The target is a DUF2934 domain-containing protein from Chromatiaceae.

Target sequence: MTAETFTVTSPNAEERHSMIAVAAYFLAEQRGFLPGEAERDWELAEHQIECMLERLRQAGKPTEGLSATDIRNALRLLSD

Starting nanobody, numbered sequentially along the chain: EVQLVESGGGLVQPGGSLRLSCAASGRTSDLLNMAWFRQAPGQEREFVAGINLVDGFTLYADSVRGRFTNSRDNSKNTLYLQMNSLRAEDTAVYYCAATDKLIFRPSAKESYMQYWGQGTLVTVSS

Computed backbone of the complex, before any changes:
């Protein structure tokens, strides 16, 4: 077992928080930044980011290098 | 297009301080991160510090943690790097970079950056 295997692990808490913040921002942007929905946006962003991360993990894909487009697409495709 | 213009480099003695600035202009709306990289002679360019433009989350290379502080001016898309307790090994050309990608780890590769400044030289010498 080499140290390199740890570079493919799940994002840490700070990294997850950053992803969720970006996703929540995009959800607010979709509604024209209308006030009053920030807690709902955060909760939905948490859910959608966790679903995206699980799909990446199952596919063996890294979480590095995700773009604004990747996050926007995940938000559109997270409904089950 | 996005243009990045660095300033603030110069000569400083060990233990001294400098503040670098990077002004971003143009189509900045899809940028998610800005970062500082540096390149010493004969070395590969290395990540120094980055900031998420949405939530202000910052990352630092281990070699600069506690000495360098990334910050920004919300009104002007300007990124600052405050460099304290400078050492000879901090001597390098410092580059500002910007991307639409999330940067989480200090080892983030330069290939994720879309836009680069011209660089500003920092020399730490007694």
């Amino acid at each position: 077992m080499t140290a390199e295997t740890f570079t493919v692990t799940s994002p840490n808490a700070e990294e997850r928080h950053s992803m969720i913040a970006v996703a929540a921002y995009f959800l607010a942007e979709q509604r024209g930044f209308l006030p009053g929905e920030a807690e709902r946006d955060w909760e939905l962003a948490e859910h959608q980011i966790e679903c995206m991360l699980e799909r990446l993990r199952q596919a063996g894909k890294p979480t590095e290098g995700l773009s604004a487009t990747d996050i926007r697409n995940a938000l559109r495709l997270l409904s089950d | 297009e996005v243009q990045l213009v660095e300033s603030g480099g110069g000569l400083v003695q060990p233990g001294g301080s400098l503040r670098l600035s990077c002004a971003a202009s143009g189509r900045t709306s899809d940028l998610l991160n800005m970062a500082w990289f540096r390149q010493a002679p004969g070395q590969e360019r290395e990540f120094v510090a980055g900031i998420n433009l949405v939530d202000g989350f910052t990352l630092y290379a281990d070699s600069v943690r506690g000495r360098f502080t990334n910050s920004r001016d919300n009104s002007k898309n300007t990124l600052y790097l405050q460099m304290n307790s400078l050492r000879a090994e901090d001597t390098a050309v410092y580059y500002c970079a910007a991307t639409d990608k999330l940067i989480f780890r200090p080892s983030a590769k330069e290939s994720y950056m879309q836009y680069w400044g011209q660089g500003t030289l920092v020399t730490v010498s007694s």

All structures and binding outcomes here are computational predictions, and none has been measured.

## Round 1: D55Y

The first substitution is D55Y in the binder's CDR2. The starting design cannot be placed reliably on the target, so D55 has no known partners. Predicted affinity worsens. The variant's placement is just as uncertain, leaving no contacts to explain the drop, and the starting design remains the running best.

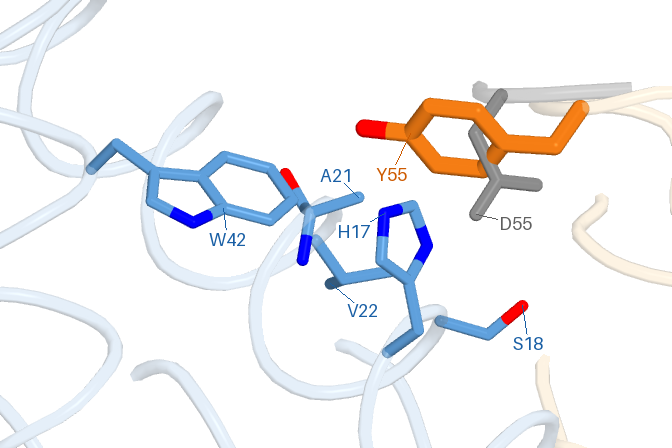
D55Y near target H17, S18, A21, V22 and W42, with the old side chain gray, the new one orange and target residues blue. In every panel, a dashed line is a polar contact in that particular model; the text follows the consensus of the predictions, so the two can differ.

## Round 2: Y112F

Y112F removes a hydroxyl from a CDR3 residue whose contacts are still undefined. The variant is predicted to bind about as well as the running best. F112 rests against target G65, where the absence of a side chain lets a ring approach the backbone. With no clear gain, Y112 stays.

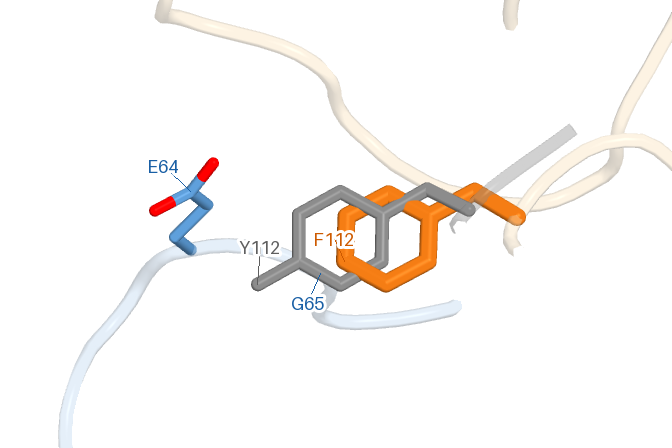
Y112F with target E64 and G65.

## Round 3: D100G, F104R, Y112R

D100G, F104R and Y112R together remove an acid and exchange aromatic rings for arginines in CDR3, at positions with no established contacts. The computed effect on binding is unfavorable. No dependable binding mode emerges, so the cause is unclear, and the set is dropped.

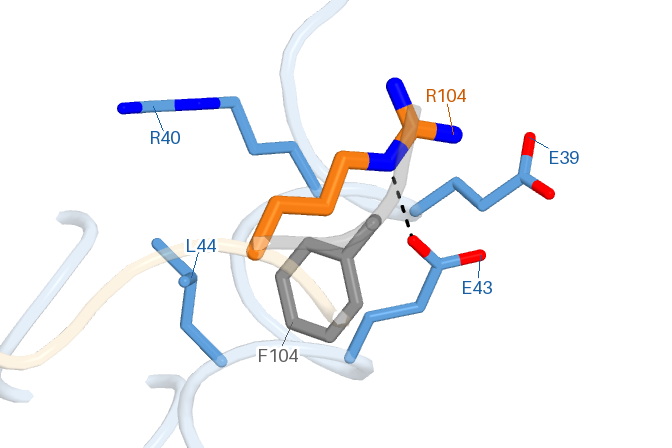
F104R near target E39, R40, E43 and L44, with the old binder laid onto the new pose.

## Round 4: D55I

D55I replaces the CDR2 aspartate, still without assigned partners, with a branched hydrocarbon. Predicted affinity is roughly maintained. I55 lies against S18 and A21 on a target helix. These small residues may accommodate isoleucine more easily than tyrosine, but D55 is retained.

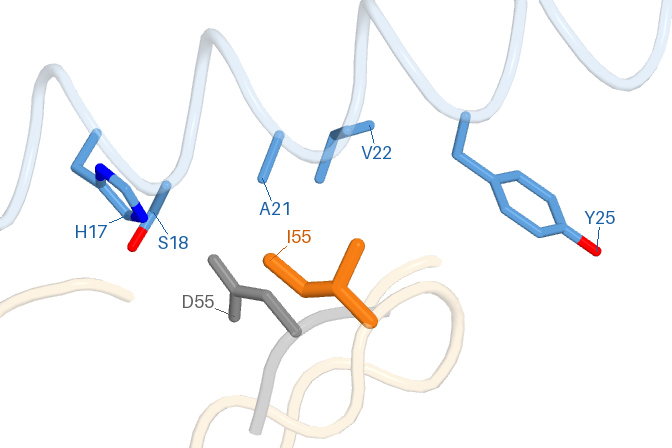
D55I with target H17, S18, A21, V22 and Y25.

## Round 5: F57R

F57R puts a long, positive side chain in CDR2, where the phenylalanine has no reliable contacts. The variant is the stronger predicted binder. R57 forms a salt bridge with target E14, and this charge pairing plausibly helps settle the nanobody on the helix. F57R enters the running best.

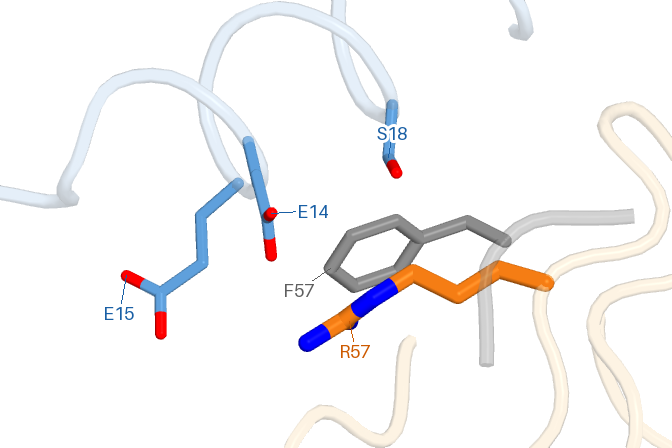
F57R with target E14, E15 and S18.

## Round 6: K101R

K101R keeps the positive charge of a CDR3 lysine that lies against target loop residues G65 and S67. The computed call is favorable. R101 preserves that packing and adds a hydrogen bond to the backbone of G65, while binder R57 gains one to target S18. Arginine's broad guanidinium group probably reaches the backbone more readily than lysine's amine does. K101R is carried forward.

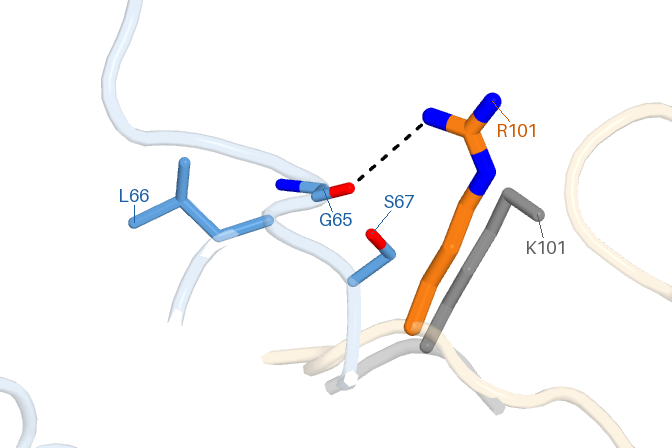
K101R with target G65, L66 and S67.

## Round 7: R105K, Y112N

R105K and Y112N both alter CDR3. Binder R105 grazes target V8 and E64, and Y112 leans on E64 and G65. Predicted affinity falls. Neither new residue holds a lasting contact, suggesting that the smaller side chains leave this target loop less well covered. Their separate effects are unknown, and neither is kept.

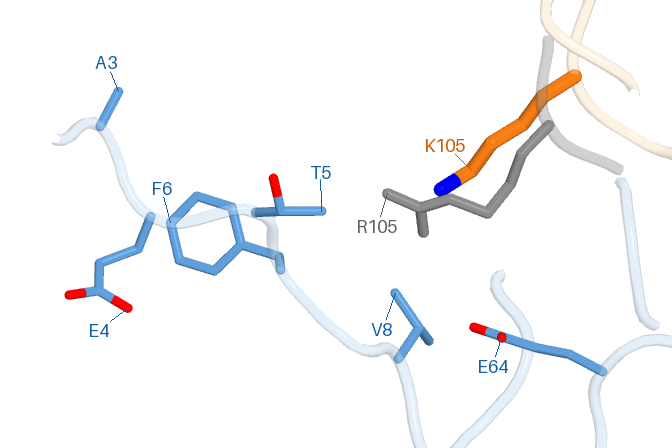
R105K near target A3, E4, T5, F6, V8 and E64.

## Round 8: D30F, D55S, D100T

D30F, D55S and D100T replace an aspartate in each CDR. Binder D30 touches target A68 and forms a salt bridge with R72, D55 hydrogen-bonds to S18, and D100 makes a backbone-to-backbone hydrogen bond with A68.

The variant is predicted to be a far weaker binder, and it can no longer be positioned with confidence. Phenylalanine cannot replace the charge pairing with target R72, but the other substitutions may contribute too. The running best keeps its aspartates.

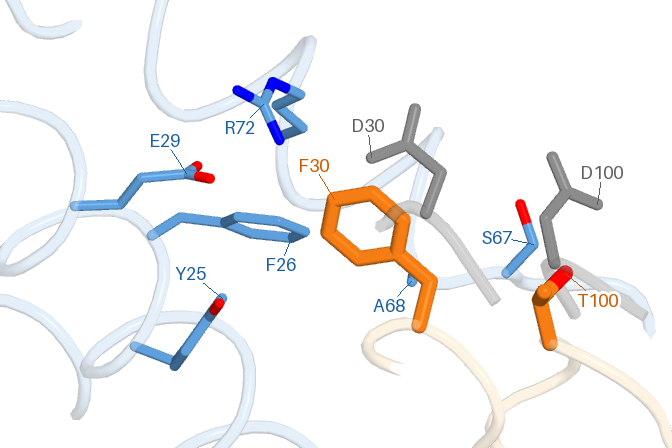
D30F and D100T near target Y25, F26, E29, S67, A68 and R72.

## Round 9: F104W

F104W enlarges a CDR3 ring that sits against target E15 and M19. The modelled effect is unfavorable. W104 keeps those partners and also reaches target T63 and E64, but binder R57 loses its hydrogen bond to S18. The larger ring may nudge the binder out of alignment, so wider contact need not mean a better fit. F104 stays.

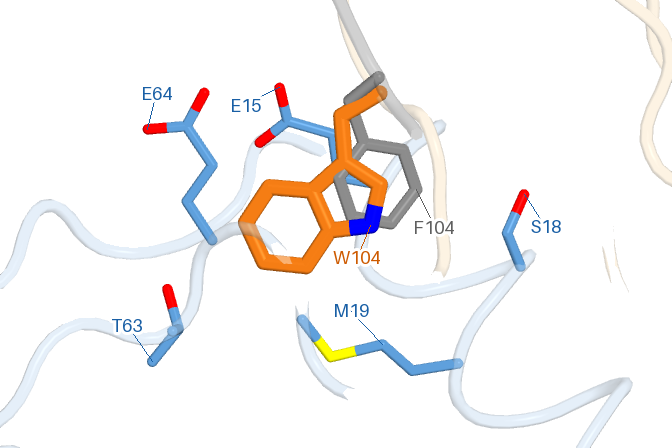
F104W with target E15, S18, M19, T63 and E64.

## Round 10: V54I, A108S, K109W

V54I in CDR2 comes with A108S and K109W in CDR3. Binder V54 nestles against target A21, V22 and Y25, while A108 and K109 have no persistent partners. Predicted affinity improves.

I54 contacts target V22 and Y25, S108 now meets E64, and W109 makes no stable contact. Elsewhere, binder L102 gains packing on target V22, the backbone of R105 hydrogen-bonds to E64, and Y112 hydrogen-bonds to the E64 backbone. CDR3 appears to seat more snugly, although no single substitution can take the credit. All three join the running best.

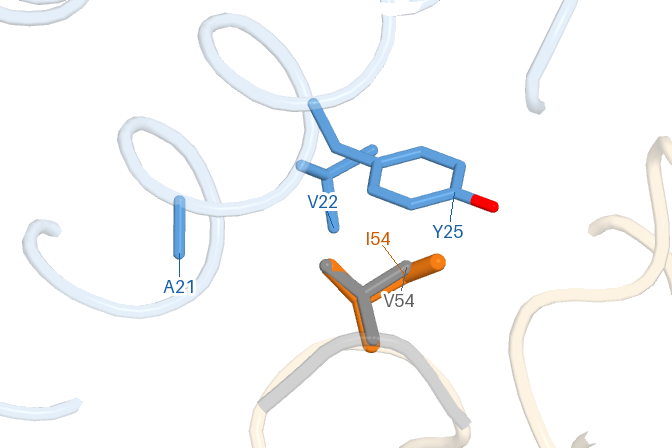
V54I with target A21, V22 and Y25.

## Round 11: I103V

I103V shortens a CDR3 residue that only brushes target E64. The variant is expected to be neither clearly stronger nor weaker. V103 loses that touch, and binder S108's packing on E64 and Y112's hydrogen bond to its backbone also disappear. These contacts therefore seem to contribute little. The running best retains I103.

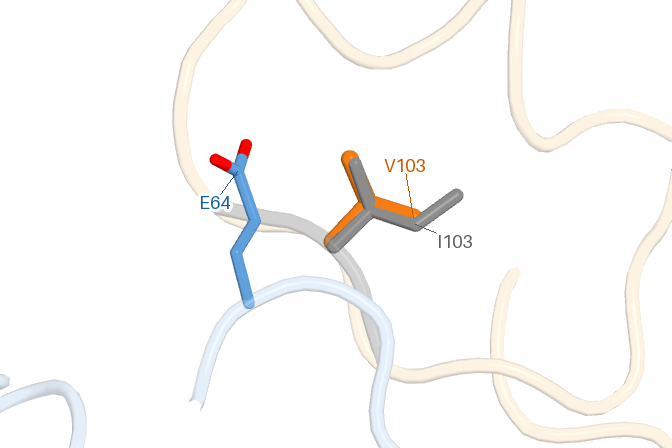
I103V with target E64.

## Round 12: S29T, L32P, R101D

S29T and L32P in CDR1 accompany R101D in CDR3. Binder S29 skims target E29, L32 fits against V22 and A68, and R101 lies along G65 and S67, hydrogen-bonding to the G65 backbone. The computed call is strongly unfavorable.

The variant has no trustworthy placement. Proline may distort CDR1, and aspartate lacks arginine's reach and hydrogen-bond donors while bringing negative charge toward a loop that includes target E64. Either could matter, and the whole set is discarded.

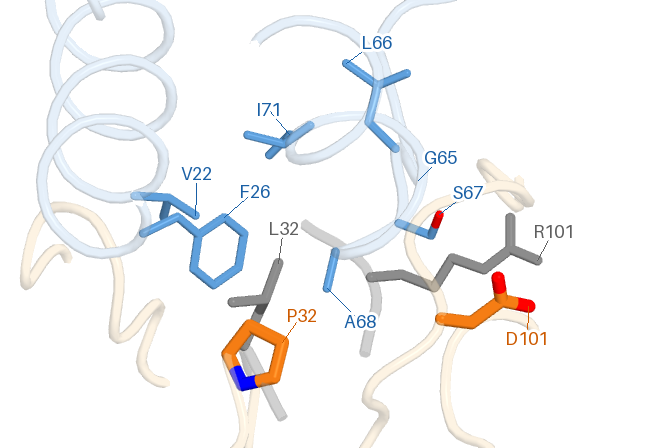
L32P and R101D near target V22, F26, G65, L66, S67, A68 and I71, with the variant laid onto the earlier design's pose.

## Round 13: D30L, R105Y

D30L and R105Y remove charges from CDR1 and CDR3. Binder D30 touches target A68 and pairs with R72. R105 now hydrogen-bonds to target T9 and engages E64 through packing, a backbone hydrogen bond and a salt bridge.

Predicted affinity drops sharply, and the binding mode becomes uncertain. Neither replacement can form a salt bridge, so losing these anchors is a likely cause, though their shares cannot be separated. Neither substitution is kept.

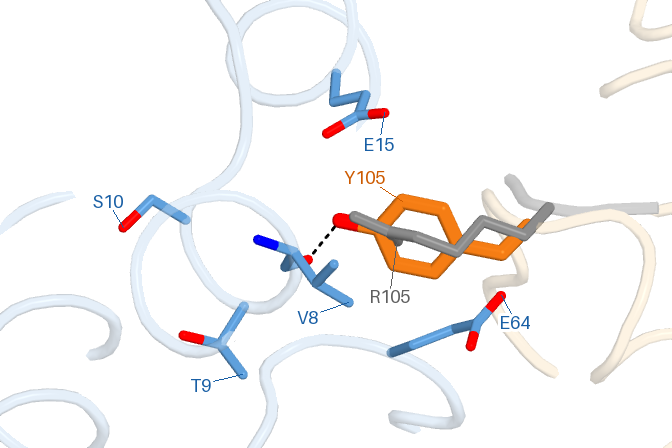
R105Y near target V8, T9, S10, E15 and E64.

## Round 14: F104E, Y112I

F104E and Y112I replace aromatic rings in CDR3. Binder F104 covers target E15, S18 and M19, and its backbone hydrogen-bonds to E64. Y112 rests on target E64 and G65 and hydrogen-bonds to the E64 backbone. The variant is by far the weaker predicted binder.

E104 touches only target E15, and I112 loses steady contact. Hydrogen bonds also vanish from binder D55 to target S18, from L102 to G65 and from R105's backbone to E64. An acid near target E15 and E64 is probably repelled, and the lost ring packing may loosen the interface further. The running best is unchanged.

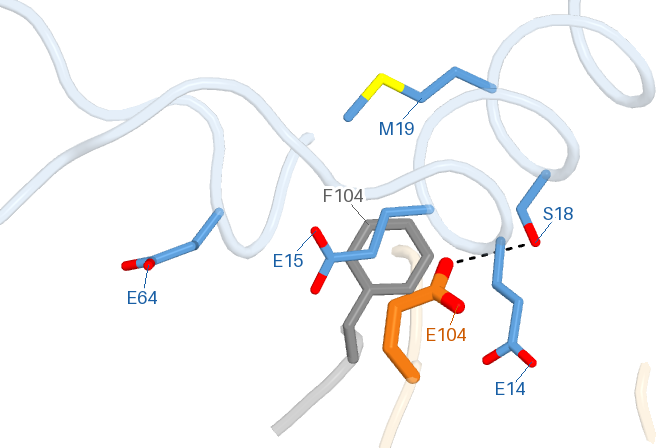
F104E with target E14, E15, S18, M19 and E64.

## Round 15: N52I, M113A

N52I in CDR2 is paired with M113A in CDR3. Binder N52 lightly touches target S18 and V22, and M113 has no consistent partner. The modelled effect is favorable. I52 only grazes S18 and A113 makes no lasting contact, but binder I54 gains packing on target A21. The contacts explain little here, and the benefit may come indirectly through loop shape. Both substitutions are carried forward.

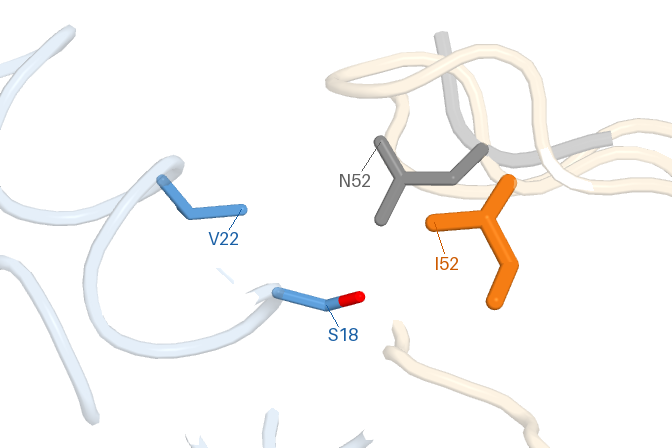
N52I with target S18 and V22.

## Round 16: N33S, G56E

N33S in CDR1 and G56E in CDR2 change residues with no sustained target contact. Predicted affinity rises. Neither replacement engages the target steadily, but binder D55 gains packing on target S18, and R101 on L66. The pair may help position nearby contact residues, and both enter the running best.

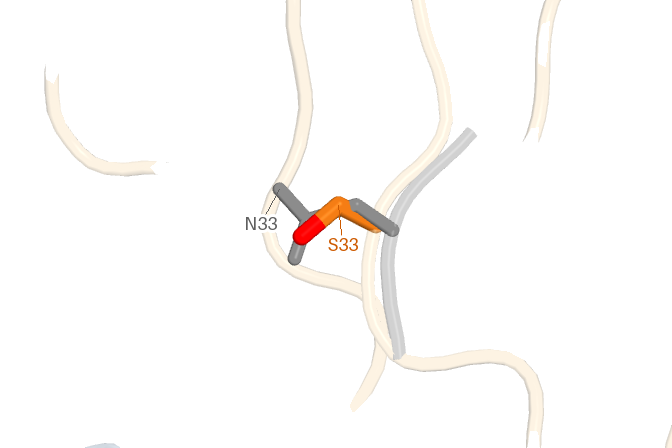
N33S, with no target residue close enough to be drawn.

## What the target wants

The best design overall carries N33S, N52I, V54I, G56E, F57R, K101R, A108S, K109W and M113A. It is predicted to bind far better than the starting nanobody, with a confidently modelled interface.

Final sequence: EVQLVESGGGLVQPGGSLRLSCAASGRTSDLLSMAWFRQAPGQEREFVAGIILIDERTLYADSVRGRFTNSRDNSKNTLYLQMNSLRAEDTAVYYCAATDRLIFRPSSWESYAQYWGQGTLVTVSS

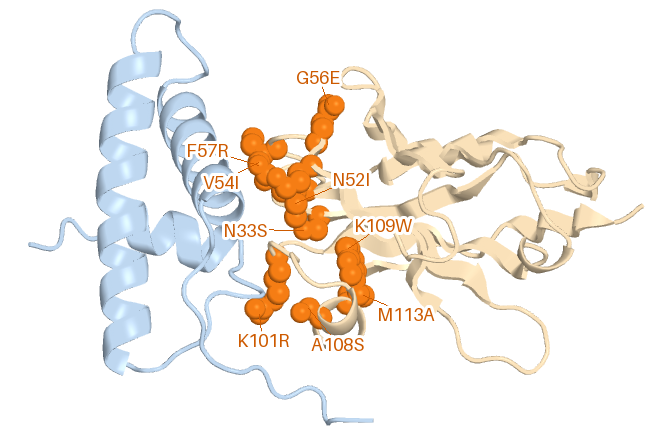
The whole final complex, with the target pale blue, the binder pale orange and side chains that differ from the start as orange spheres.

The predictions favor a hydrophobic core against the target's helices. Binder L32 covers target V22 and A68, I54 covers A21, V22 and Y25, and L102 covers M19 and V22. Position 104, against target E15, S18, M19 and E64, prefers phenylalanine to the bulkier tryptophan.

Around that core they favor complementary charges and hydrogen bonds. Binder R57 pairs with target E14, R105 with E64, and D30 with R72, while D55 and R57 hydrogen-bond to S18.

They also favor a CDR3 that follows the target's backbone from E64 to A68. Binder D100, L102, F104 and R105 hydrogen-bond to this stretch through their own backbones, R101 bonds to G65, S108 bonds to E64, and an aromatic ring at 112 rests on G65. The arginines at 57 and 101 have the clearest support, since each improves predicted binding as a single substitution.

The predictions argue against removing the charges at binder positions 30 and 105, placing acids at 101 or 104, putting proline at 32, or giving up the ring at 112. Those warnings are less certain, because each comes from substitutions made in combination.